# Mutating a nanobody against an Actinoplanes immunity protein

The target was immunity protein 53 of a polymorphic toxin system from Actinoplanes xinjiangensis, or possibly one domain of it. Its modelled site combined largely nonpolar strand residues with loops bearing charged, polar and aromatic side chains.

Target sequence: MRYLIFFETPDGGWRVPRQTLMTRLSTDWPGATLVPAAEMGVTRQRDVGWTYAEDGADIEGWSATDGSGISLEGDDDLTARFAAWYRSLVPDGITVRFSDEMYSFDVEVPAGASPGEVAELLRTS

The binder was a nanobody (VHH) of 124 residues, with binding loops CDR1, CDR2 and CDR3. Numbering is sequential along each chain and follows no antibody scheme.

Starting nanobody: QVQLVESGGSLVQPGGSLRLSCAASGRTLSRYVFGWFRQAPGKEREFVAAIFWPLADTNYADSAKGRFTLSRDNTKNTVYLQMNSLKPDDTAVYYCAAGTPGSNPMDPEKAQYWGQGTQVTVSS

The two are predicted to dock like this:
């Protein structure tokens, strides 16, 4: 199942800066591996791609070129942890959505939400 | 209250190109997923391509892959379908569709909003 973590950009197109995302991936997720652009597909809609594995679970992520959010596919607990992490990179005043690609699951991620709180949203929604 | 207006359909020769536009009015598209569908005479409406507006991620039907490209313009609330290497089998009325979270624009029965359509004819 692919999940989307995204925010509605207000005026001026604020985004998580590309360099911030890359630095925080390496710092907060030791062992995360960047995916070469040629392996992410043929479209220009995907900017930064990564994989991460931990204790037999894995996840793949990528960021949108226009900065509107990230996509995650893999283990559900890793998904919740990455979603909470990404939320922490976005200013508190910006609403962050967490949905599946079929939009059958669609919730807000509160500012300051812990990985456990996001995992609970995923389980109960 | 969303209205979708397609434009850009015309007559072209096989191997030619067209760009279709779908402009939304009444609301921003920040929470919508767009889809393009087409219907040839005597056939059911079929999926062509979809764009997930939040991330601009795209999906294509097998018949469209490699020839058609979706894109979006956030400032104009518009989605574009670039169609290259057109074939007579691409002749159809092309419809833009949109849905909110909880709908699946790749399924025509789940789309919430539809345009009126624009005719594409590929013929010598």

None of these binders was made or tested; all structures and binding effects are predictions.

## CDR2 and CDR3

Trial 1 changed the binder's CDR2 from F to M at position 52, L to M at position 55 and D to S at position 57, and the variant ranked worse. Neither it nor the start could be placed reliably on the target, so contacts offered no explanation. The start remained the working design.

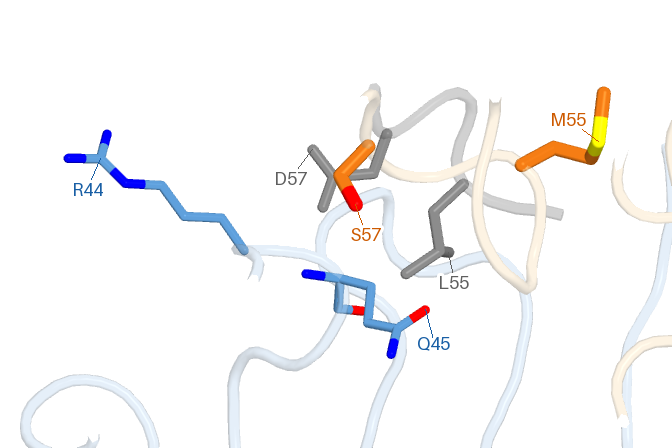
L to M at position 55 and D to S at position 57 near target R44 and Q45, with the old binder laid onto the new pose (old side chains gray, new ones orange, target residues blue). Each close-up shows one of several predicted models, with close polar atoms joined by dashes; the text goes by what most predictions agree on, which may be fewer bonds.

Trial 2 combined T to A at position 28 in CDR1 with P to V at position 101 and N to S at position 104 in CDR3. Predicted affinity rose sharply. A defined binding mode emerged, with binder V101 against target Y103 and D106, and the backbone of binder S104 hydrogen-bonded to that of target Y103. Binder A28 made no consistent contact. Removing proline's constraint may have let CDR3 align with the target loop, although this trial could not apportion the credit. All three mutations entered the working design.

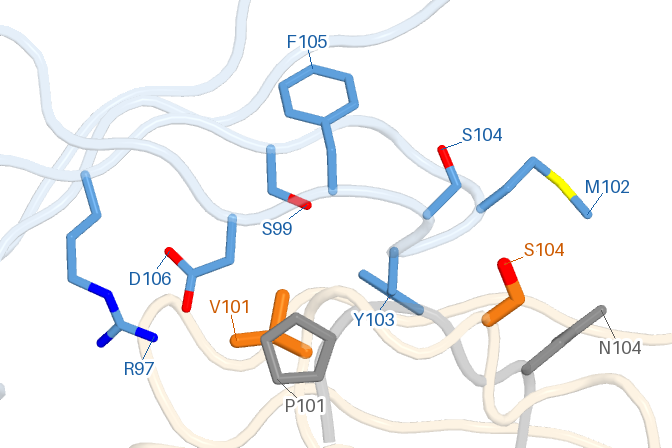
P to V at position 101 and N to S at position 104, with target R97, S99 and M102 through D106.

In trial 3, G to V at position 102 was predicted to impair binding severely. The binder's glycine had formed a main-chain hydrogen bond with target Y103, whereas the variant had no dependable placement. A branched side chain probably could not be accommodated where the backbones ran so close.

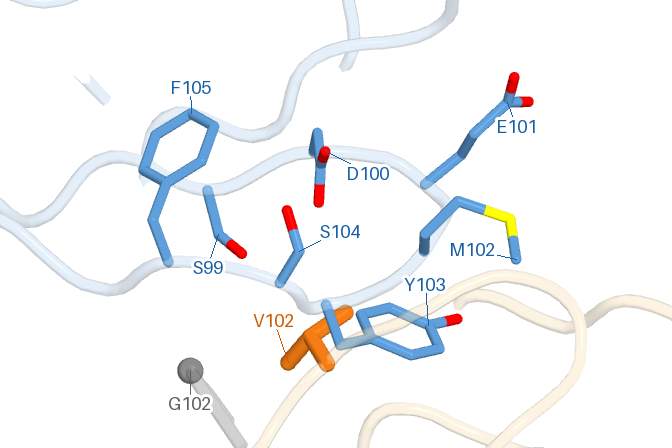
G to V at position 102 beside target S99 through F105, with the variant laid onto the earlier design's pose.

## CDR2 near target Q45

Trial 4 introduced I to E at position 51, and predicted affinity fell steeply. Binder I51 had only grazed target Q45, yet with glutamate the complex became uncertain. So slight a contact did not explain the loss. This position usually faces the nanobody core, where a charge may have disturbed the support for CDR2.

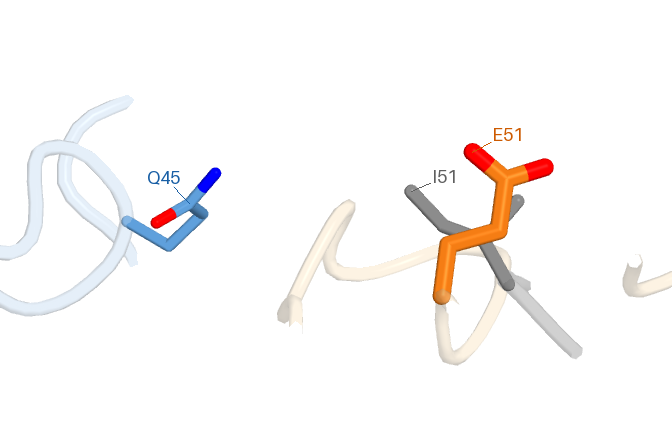
I to E at position 51, with target Q45.

With A to G at position 56, the design in trial 5 was predicted to bind much more weakly. The binder's alanine had rested against target Q45, and the glycine variant found no clear position on the target. Losing the methyl group may have both removed that contact and loosened the CDR2 turn.

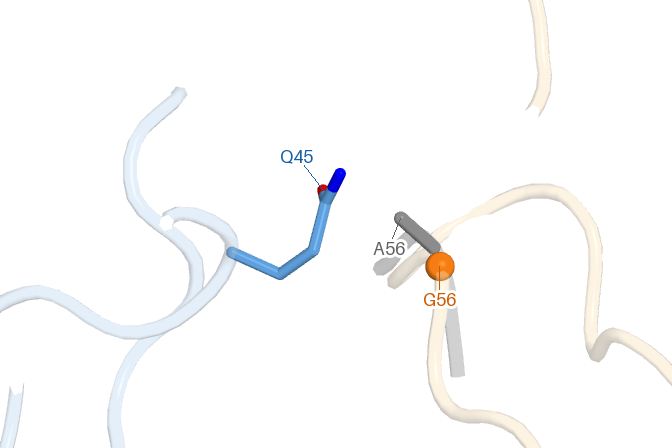
A to G at position 56, with target Q45.

## Around target Y103

Trial 6 made three mutations, F to N at position 52, D to E at position 57 and S to N at position 104, and ranked far worse. Binder F52 had lain against target L4, F6 and Y103. Binder D57 had formed a salt bridge with target R2, touched target L4 and hydrogen-bonded to target Y103, whose backbone also paired with binder S104. No reliable complex remained. Replacing an aromatic ring with a small polar amide on a nonpolar patch was a plausible cause, but it was not isolated.

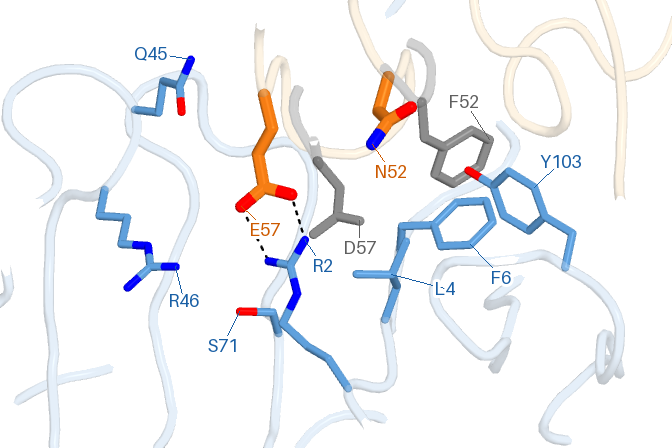
D to E at position 57 and F to N at position 52, with target residues including R2, L4, F6 and Y103.

Trial 7 brought together S to E at position 30, V to G at position 33 and P to V at position 105, with a large fall in predicted affinity. Binder V33 and P105 had both pressed on target Y103, while binder S30 had lightly touched target E8. The variant's placement was unresolved. Poorer packing around the tyrosine or repulsion between the glutamates could have contributed.

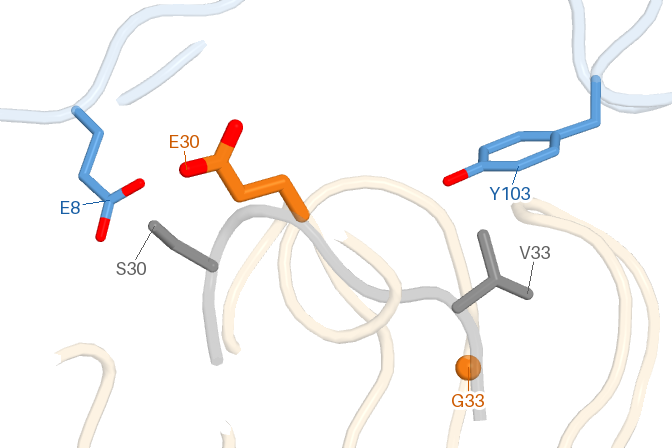
S to E at position 30 and V to G at position 33, with target E8 and Y103.

Trial 8, a reversion of V to P at position 101, ranked far worse. The binder's valine had reached target Y103 and D106, but proline reached only D106, and new packing between binder R31 and target E8 did not compensate. This isolated one mutation from trial 2 and showed that valine mattered, probably through its contact with the tyrosine or its less constrained backbone.

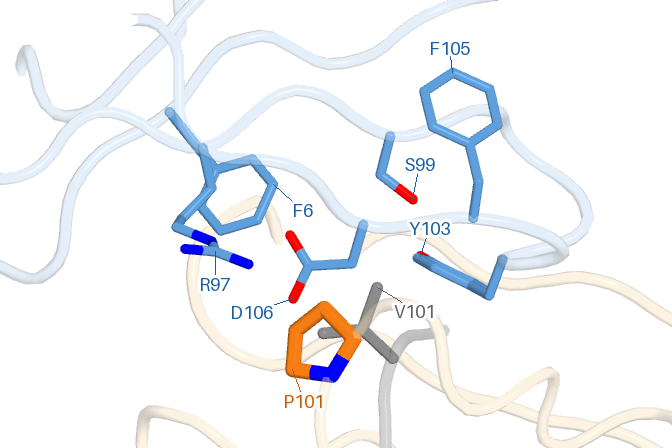
V to P at position 101, with target F6, R97, S99, Y103, F105 and D106.

## Around target F6 and E8

In trial 9, R to P at position 31 in CDR1 was predicted to impair binding greatly. Binder R31 had formed a salt bridge with target E8 while lying against the similarly charged target R97. Proline kept no lasting contact, and binder L55 also lost touch with target A64. The salt bridge apparently outweighed any repulsion, though proline may also have distorted the loop.

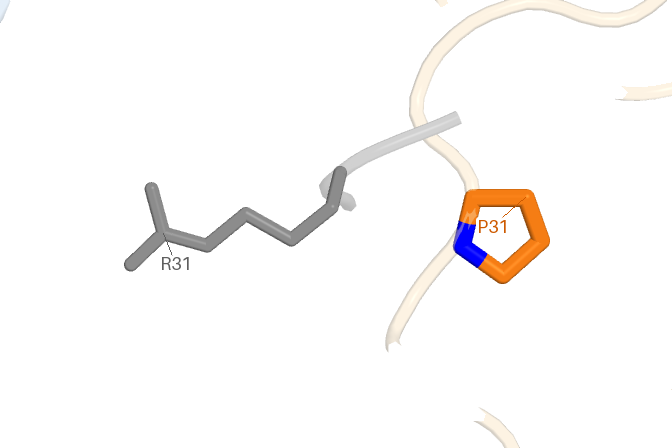
R to P at position 31, with the old binder laid onto the new pose and no target residue near enough to draw.

Trial 10 changed P to L at position 54, and the nanobody was predicted to bind more tightly. Where proline had only brushed target F6, leucine settled against target F6, E8 and S68. Binder R31 gained packing with target E8, as did binder V101 with target F6, although a salt bridge between binder R72 and target D66 disappeared. The longer nonpolar side chain seemed to fill space that proline had left open. This variant became the working design.

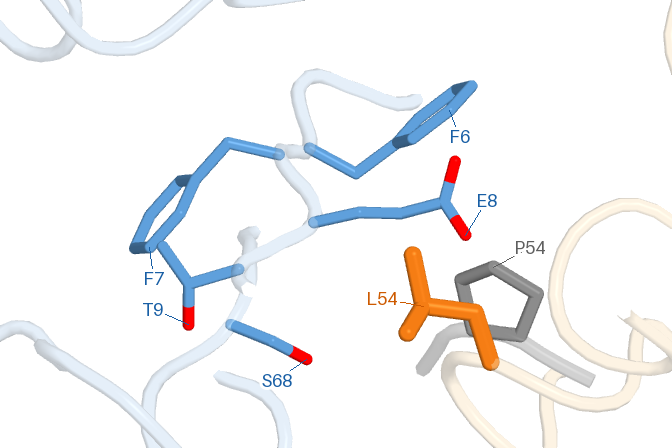
P to L at position 54, with target F6, F7, E8, T9 and S68.

Trial 11 combined R to S at position 31, F to I at position 52 and P to N at position 105. Predicted affinity fell sharply. Binder R31 had formed salt bridges with target E8 and D106, binder F52 had covered target L4, F6 and Y103, and binder P105 had leaned on the same tyrosine. The variant gave no trustworthy arrangement. Both charge pairing and nonpolar packing probably suffered, but their shares could not be separated.

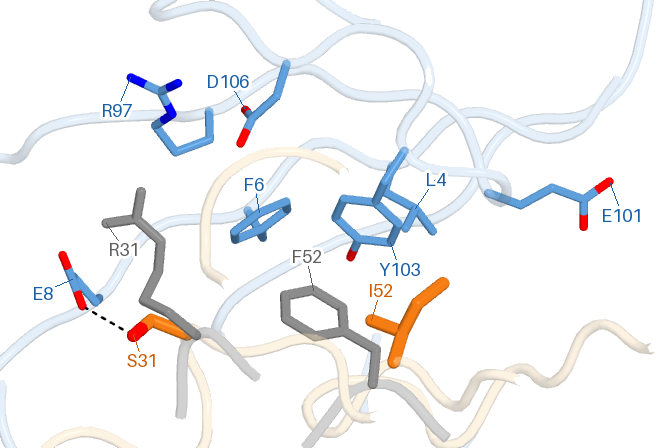
R to S at position 31 and F to I at position 52, with target residues including L4, F6, E8, Y103 and D106.

## The target's Y103 loop and neighboring strands

In trial 12, A to I at position 50 ranked far worse. The binder's alanine had scarcely reached target Y103, whereas isoleucine packed against it, as binder S104 now did too. However, binder F52 lost its packing with target L4, binder L54 with target E8, and binder V101 with target F6. The added bulk may have acted as a wedge, gaining local contact while displacing the surrounding loops.

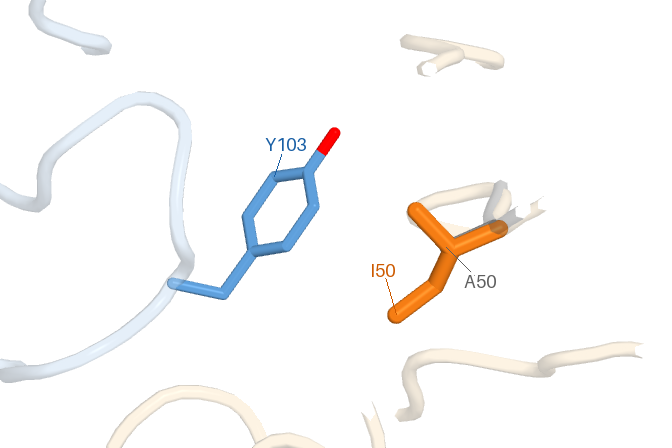
A to I at position 50, with target Y103.

Trial 13, S to G at position 104, left predicted affinity about the same. Glycine preserved the main-chain hydrogen bond to target Y103, suggesting that the serine side chain added little. Binder R31 lost its packing with target E8 and its salt bridge with target D106, but also moved away from the positive charge of target R97, perhaps an offsetting change. The working design kept serine.

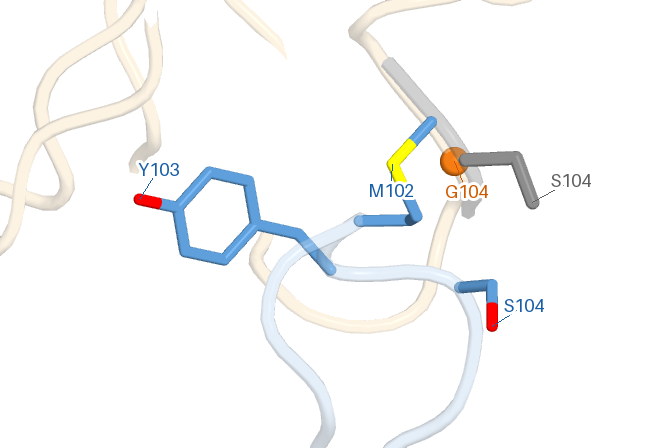
S to G at binder position 104, with target M102, Y103 and S104.

Trial 14 carried L to M at position 54, L to I at position 55 and G to R at position 102, and was predicted to bind far more weakly. Binder M54 retained contact with target F6 and E8, added target F7, and exchanged packing with target S68 for a backbone hydrogen bond. Binder I55 kept leucine's contacts with target L4, A64 and G69 but lost those with F6 and S68.

Binder R102 only skimmed target Y103 and D106, without glycine's backbone bond. Binder F52 also lost target L4, and binder R31 lost its charge interactions with target D106 and R97. Trial 3 made position 102 a likely contributor, although the CDR2 mutations could have shared the blame.

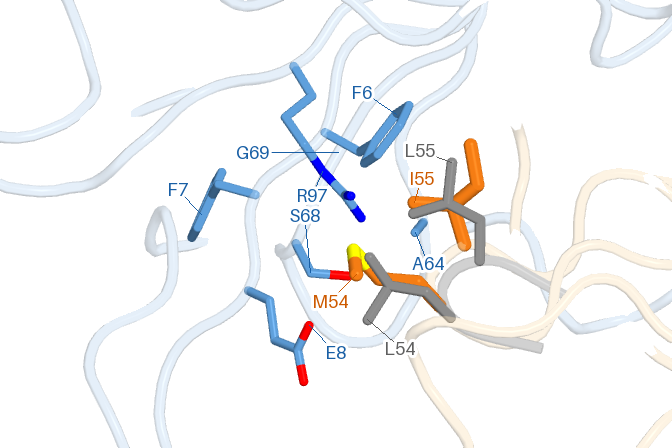
L to I at position 55 and L to M at position 54, with target residues including F6, F7, E8, A64, S68 and G69.

In trial 15, G to A at position 102 caused a large fall in predicted affinity. Alanine touched target D106, but the backbone bond to target Y103 was gone. Binder F52, L54 and L55 lost packing with target L4, E8 and S68, respectively. Even a methyl group was disfavored, suggesting that this position needed either glycine's small size or its unusual backbone angles.

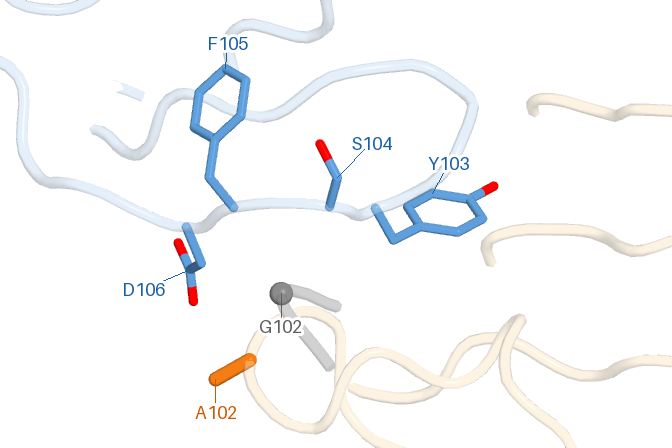
G to A at position 102, with target Y103, S104, F105 and D106.

## The whole interface

The best design overall came from trial 10. It carried T to A at position 28, P to L at position 54, P to V at position 101 and N to S at position 104. It ranked far better than the start, and its interface was modelled with confidence.

Final nanobody: QVQLVESGGSLVQPGGSLRLSCAASGRALSRYVFGWFRQAPGKEREFVAAIFWLLADTNYADSAKGRFTLSRDNTKNTVYLQMNSLKPDDTAVYYCAAGTVGSSPMDPEKAQYWGQGTQVTVSS

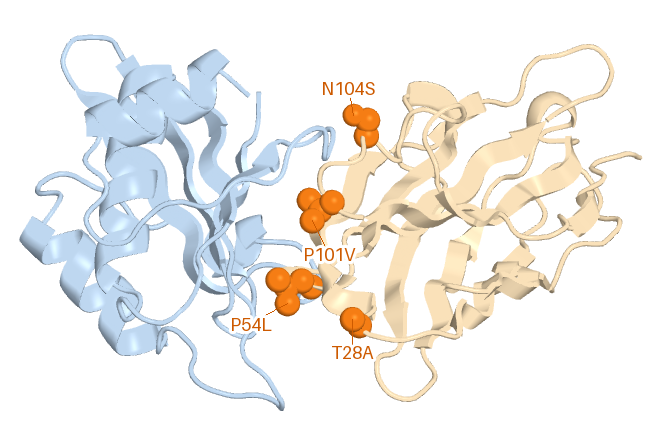
The final complex, with the target pale blue, the binder pale orange and side chains that differ from the start as orange spheres.

The predictions favored a binder that surrounded target Y103. Binder residues 102 to 104 paired with its backbone, while binder V33, F52, V101, P105 and M106 packed around it. Valine was preferred to proline at binder position 101, and glycine to every alternative tried at 102. Serine and glycine served about equally at 104.

Over target L4 and F6, the predictions favored large nonpolar side chains: binder F52, L54 and L55, of which only L54 was assessed alone. Complementary charges flanked this patch, with binder R31 meeting target E8 and D106, and binder D57 meeting target R2. Changes to avoid in the binder, on these predictions, were added bulk at positions 50 and 102, a negative charge at 51, glycine in place of alanine at 56, and proline at 31 or 101.